# Edits to a minibinder against a Bifidobacterium GyrI-like protein

The target was a GyrI-like small molecule binding domain-containing protein from Bifidobacterium.

Target sequence: MQTVFLIIKQVEGVKHLAGVAATIGDAAKLLAKWEPECPDNFNFLGTKEEYGVTRHLFNIPFNMEYLIYEVPMNSEVPAELFKKEYGGI

Starting binder sequence: MVIVLDNKEKGTYYFISKEDGVAEIIEEGKKDKITVEELMKEFEVETIDELIEVLKEYAKENGFEYVQLS

Predicted starting complex, target first:
């Protein structure tokens, strides 16, 4: 099954689609392009299953996060990927 | 600093976090987690900087793309 990598930028719980990549390496290149070198590096916070898809979580300083979701091609994207996160559930 | 190794032909990729001292290996959707220290032992290096250089060579020899986030 072929997958795509949806890149969601999250700031203070607000999510938006920042990009789409064919591979995890291409997704990583986009993150590196969007957040050029600074004294505060990316951190990788882990991988888990969310809403039936695999999610890789990264952050940079000042409460900015990037979520990379592995979504099967030709499938419906779970709406939860784009929901604003309230209340820490 | 985060390093990503990506081999799309094998469906295998690595995330290596220098600051957290952990690495994650994704093979066919399965996640495995080891420490950077364990990875350094496997590659027989004594420092993180040596590990980074060996990983660049490993990626070239094994068809991984090397991407550095920092």
């Amino acid at each position: 099954m072929q997958t795509v990598f949806l890149i969601i930028k999250q700031v203070e719980g607000v999510k938006h689609l920042a990009g789409v990549a064919a591979t995890i390496g291409d997704a990583a290149k986009l993150l590196a392009k969007w957040e050029p070198e600074c004294p505060d590096n990316f951190n990788f916070l882990g991988t888990k299953e969310e809403y039936g898809v695999t999610r890789h979580l990264f952050n940079i300083p000042f409460n900015m996060e990037y979520l990379i979701y592995e979504v099967p091609m030709n499938s419906e994207v779970p709406a939860e990927l784009f929901k604003k996160e309230y209340g820490g559930i | 600093m985060v390093i990503v190794l990506d081999n799309k032909e094998k469906g295998t990729y690595y995330f290596i976090s220098k600051e957290d001292g952990v690495a994650e290996i994704i093979e066919e959707g399965k996640k495995d987690k080891i420490t950077v220290e364990e990875l350094m032992k496997e590659f027989e290096v004594e420092t993180i900087d040596e590990l980074i250089e060996v990983l660049k060579e490993y990626a070239k020899e094994n068809g991984f793309e090397y991407v550095q986030l920092s």

All structures and binding outcomes described here were computed, not measured.

## E28Q

Binder E28 lay in a loop and made no lasting contact with the target. The E28Q variant and the incumbent, here the starting design, were predicted to bind about equally. Q28 also stayed clear of the target, suggesting that this charge mattered little. The edit was not kept.

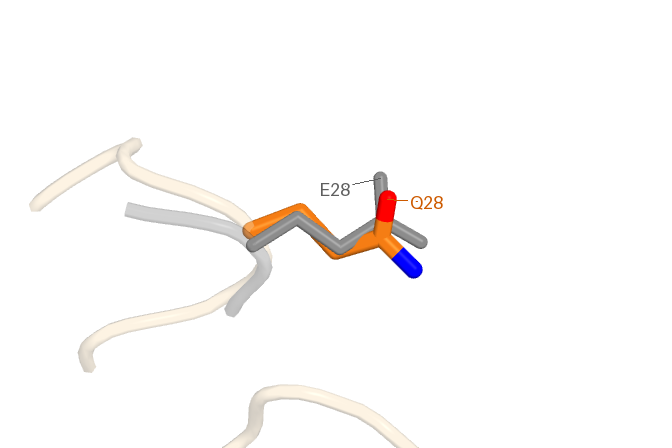
E28Q, with the old side chain in gray and the new in orange; target residues, blue in other close-ups, are too distant to appear. The close-ups each come from a single predicted structure, whose polar contacts are dashed; a bond that most other predictions lack is treated as absent in the text.

## D20I+E65R

Binder loop residue D20 grazed target F44, while E65, on strand 5, formed a salt bridge with target K29 near the like-charged target D26. D20I+E65R was predicted to destabilize binding and was discarded. The variant could not be placed reliably on the target. Arginine may have turned attraction to K29 into repulsion, but neither edit was tried alone.

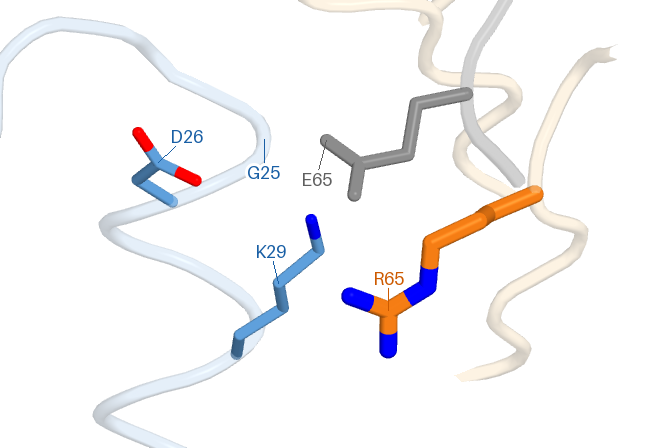
E65R with target G25, D26 and K29.

## E19N+S70N

Binder loop residues E19 and S70 made only glancing contact with target N43 and N41, respectively. With E19N+S70N, the binder was expected to bind more avidly, and it became the incumbent. N19 hydrogen-bonded to target N43 and the F42 backbone, while N70 formed backbone-to-backbone hydrogen bonds with target N41 and F42. These bonds plausibly secured the binder along this target loop, although the edits' contributions could not be separated.

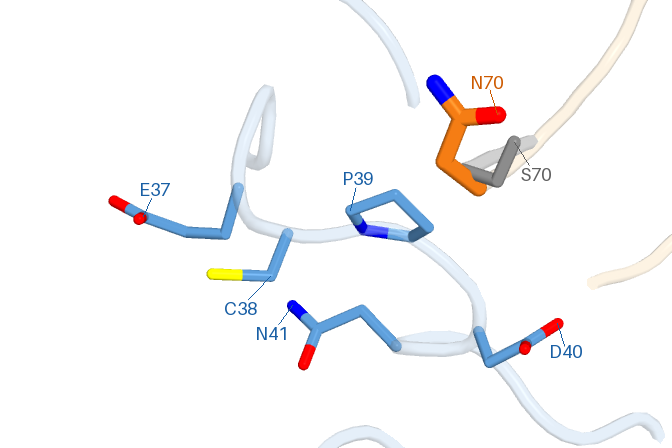
S70N with target E37, C38, P39, D40 and N41.

## V22I

Binder V22, on strand 3, had no persistent target partner. For V22I, predicted binding held level. I22 likewise found no partner, and a new hydrogen bond from binder N19 to the target D40 backbone brought no evident benefit. Valine was retained.

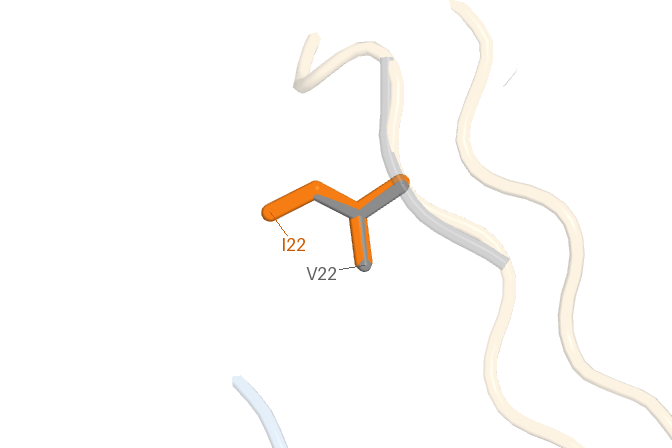
V22I, with no target residue in range.

## K31Y

Binder K31, on strand 4, rested against target T47 and hydrogen-bonded to its backbone. The K31Y variant differed little from the incumbent in computed binding and was not adopted. Y31 preserved the packing without the hydrogen bond, suggesting that the bond was dispensable or that the ring compensated for it.

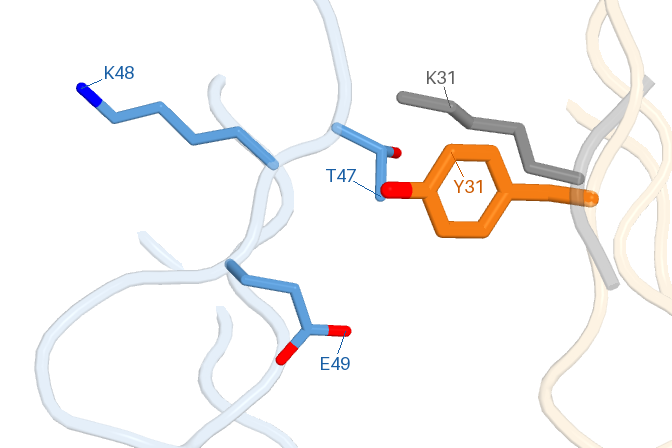
K31Y with target T47, K48 and E49.

## V2F

Binder V2, on strand 1, nestled against target F42, N43 and F44. Compared with the incumbent, the V2F variant was predicted to bind far more weakly. No dependable bound structure emerged. The phenyl ring was probably too bulky for a space that accommodated valine, and the edit was dropped.

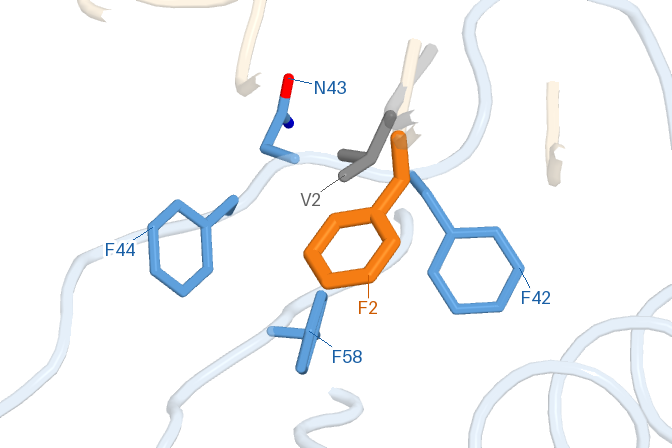
V2F laid onto the earlier design's pose, with target F42, N43, F44 and F58.

## D32T

Binder D32, on strand 4, did not consistently touch the target. D32T was computed to stabilize binding and was carried forward. T32 made no lasting contact either, but binder K18 now packed against target D40, and binder E24 gained a hydrogen bond to the target T47 backbone. Threonine favors strands more than aspartate does, so it may have helped indirectly by steadying the binder's sheet.

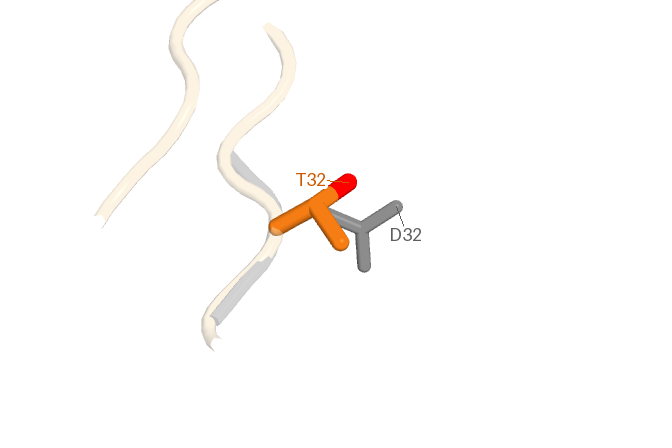
D32T, with no target residue near enough to draw.

## Y13M

Binder Y13, on strand 2, lay against target I24 and H56 and hydrogen-bonded to target H56 and E70. The binder with Y13M was expected to bind more avidly than the incumbent and replaced it. M13 gave up those hydrogen bonds and packed against target F5 and I24. Elsewhere, binder V4 reached target F58, and binder E24 lost a hydrogen bond to target T47. Flexible, nonpolar methionine apparently fitted this hydrophobic patch well enough to outweigh the lost polar contacts.

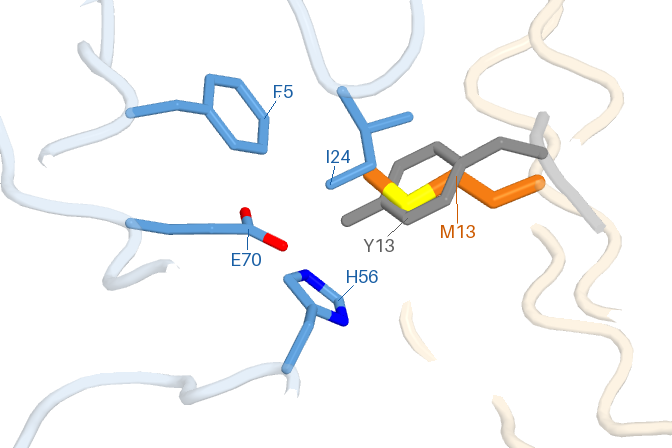
Y13M with target F5, I24, H56 and E70.

## D20N

In the incumbent, binder loop residue D20 only brushed target N43 and F44. For D20N, predicted affinity rose, and the edit was kept. N20 hydrogen-bonded to the target F44 backbone. Binder S17 also bonded to that backbone and packed against F44, while binder V2 gained contact with target F58.

Asparagine resembles aspartate in size but is neutral and can donate side-chain hydrogen bonds, which probably let the loop settle against the target strand. The isoleucine tried earlier lacked this ability, although E65R confounded that comparison.

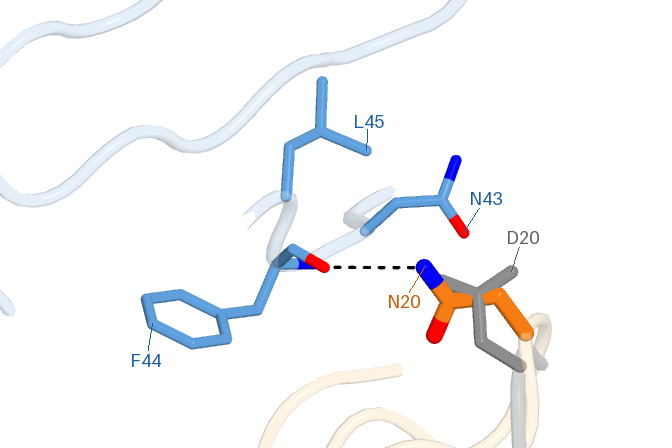
D20N with target N43, F44 and L45.

## Y14I

Binder Y14, on strand 2, made no sustained target contact. The Y14I variant was comparable to the incumbent in modelled binding and was set aside. I14 also stayed off the target, probably because strand side chains alternate in direction, pointing this one away from the face bearing binder M13 and F15.

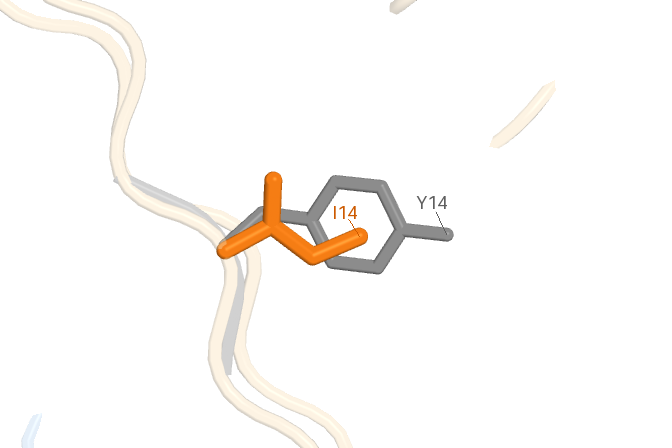
Y14I, with no target residue nearby.

## V36A

Binder V36, in helix 1, had no regular contact with the target. Relative to the incumbent, the V36A variant was predicted to bind more weakly, so valine stayed. A36 remained off the interface, but binder V4 lost its packing with target F58, and binder K18 its salt bridge with target D40. Binder E24 regained a hydrogen bond to target T47. The smaller side chain may have loosened the binder's own packing and shifted its binding face.

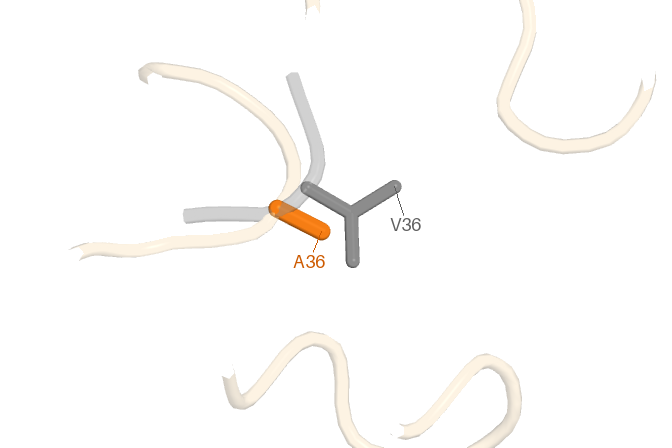
V36A, with no target residue within drawing distance.

## F15V

Binder F15, on strand 2, was packed among target I24, F44, H56 and F58. F15V was predicted to be strongly destabilizing for binding and was rejected. V15 reached only F44 and F58. Binder V4, M13 and I26 also lost contact with target F58, F5 and T47, respectively, although binder E24 gained a hydrogen bond to T47. The aromatic ring probably filled a space that valine could not, helping to seat the surrounding side chains.

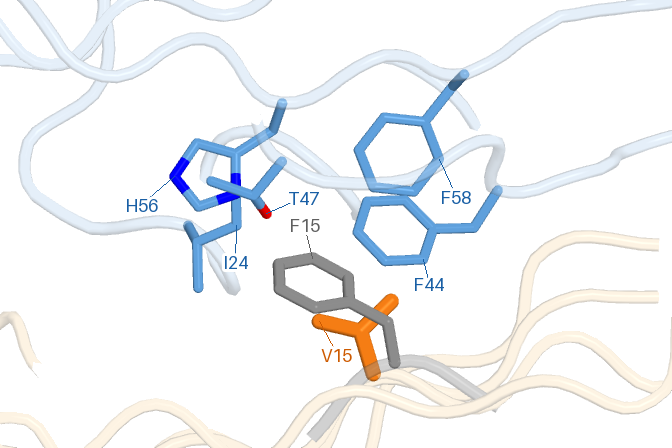
F15V with target I24, F44, T47, H56 and F58.

## V2L+L69M

Binder V2 contacted target F42, N43, F44 and F58, while L69, on strand 5, lay against target A28, L31, A32, F42 and F58. With V2L+L69M, the binder was expected to bind far less avidly than the incumbent, and neither edit was kept. Its placement on the target was uncertain. Both replacements were longer and may have crowded the region around F42 and F58. This would agree with V2F, but either edit could have been responsible.

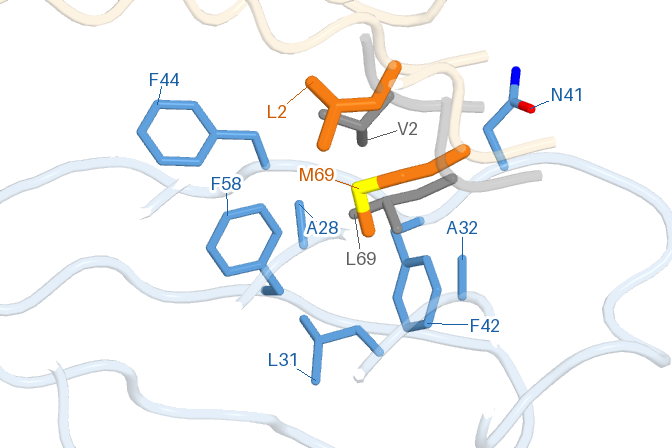
V2L+L69M with target A28, L31, A32, F42, F44 and F58.

## V22K

Binder V22, on strand 3, still lacked a stable target contact. For V22K, binding was expected to hold, and the incumbent stood. K22 did not engage the target, which probably explained why this position tolerated both lysine and isoleucine.

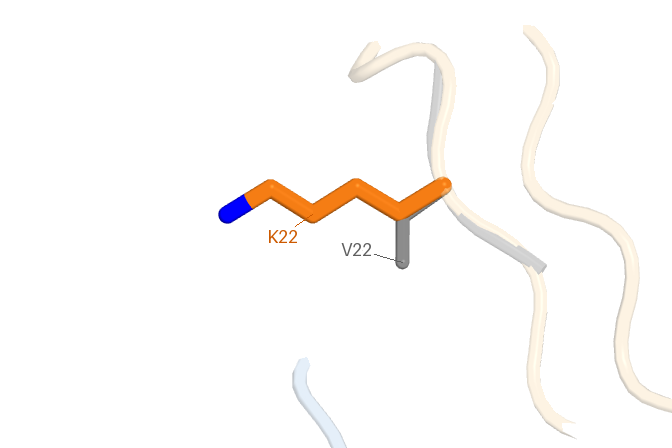
V22K, with no target residue close enough to show.

## N7K

Binder N7, on strand 1, had no enduring target contact. The N7K variant roughly matched the incumbent in predicted affinity and was not retained. K7 found no partner, and the loss of packing between binder V2 and target F58 carried no apparent cost.

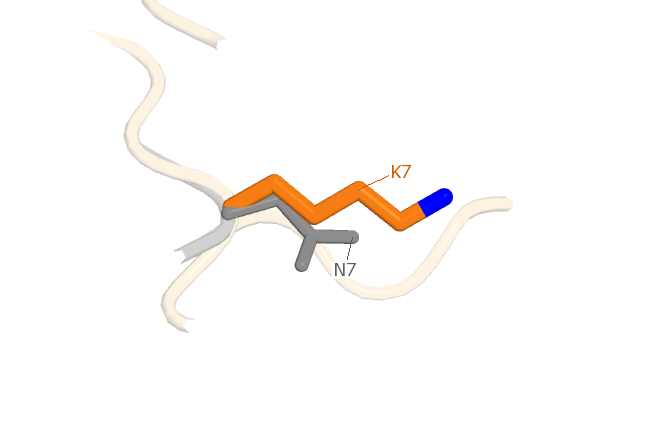
N7K, with no neighboring target residue.

## I48F

Binder I48, in helix 2, lay outside the interface. The I48F variant and the incumbent were computed to bind about equally, and isoleucine remained. F48 formed no lasting target contact, and the binder seemed to accommodate the extra bulk.

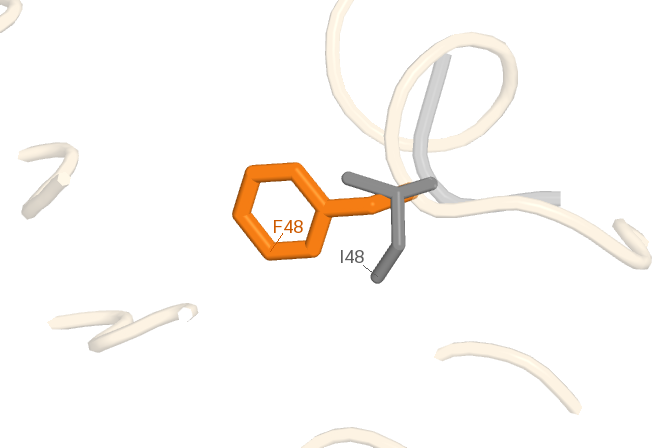
I48F, with no target residue in the vicinity.

## The best design and what the predictions favored

The best design combined Y13M+E19N+D20N+D32T+S70N. Its interface was modelled with confidence, and it was predicted to bind far better than the starting design.

Final binder sequence: MVIVLDNKEKGTMYFISKNNGVAEIIEEGKKTKITVEELMKEFEVETIDELIEVLKEYAKENGFEYVQLN

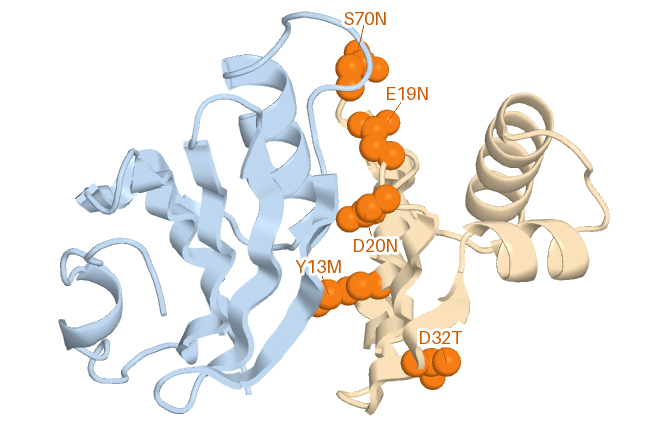
The final complex, with the target in pale blue, the binder in pale orange and side chains differing from the start as orange spheres.

The predictions favored a closely fitted nonpolar sheet over target I24, A28, F42, F44 and F58. On the binder, this meant a compact valine at position 2, a large aromatic ring at 15 and methionine over tyrosine at 13, with V4, V67 and L69 completing the surface.

Around that core, they favored hydrogen bonds to the target backbone between D40 and F44, with asparagine at binder position 20 and, tested only jointly, at 19 and 70. Binder D6 retained hydrogen bonds to target T23 and G25, and binder K18 and E65 formed salt bridges with target D40 and K29, although none was edited alone. Away from the interface most edits were neutral, but threonine was preferred at 32 and valine at 36.

The changes to avoid, according to the predictions, were adding bulk at binder position 2, shrinking F15 or V36, and introducing the pairs V2L+L69M or D20I+E65R.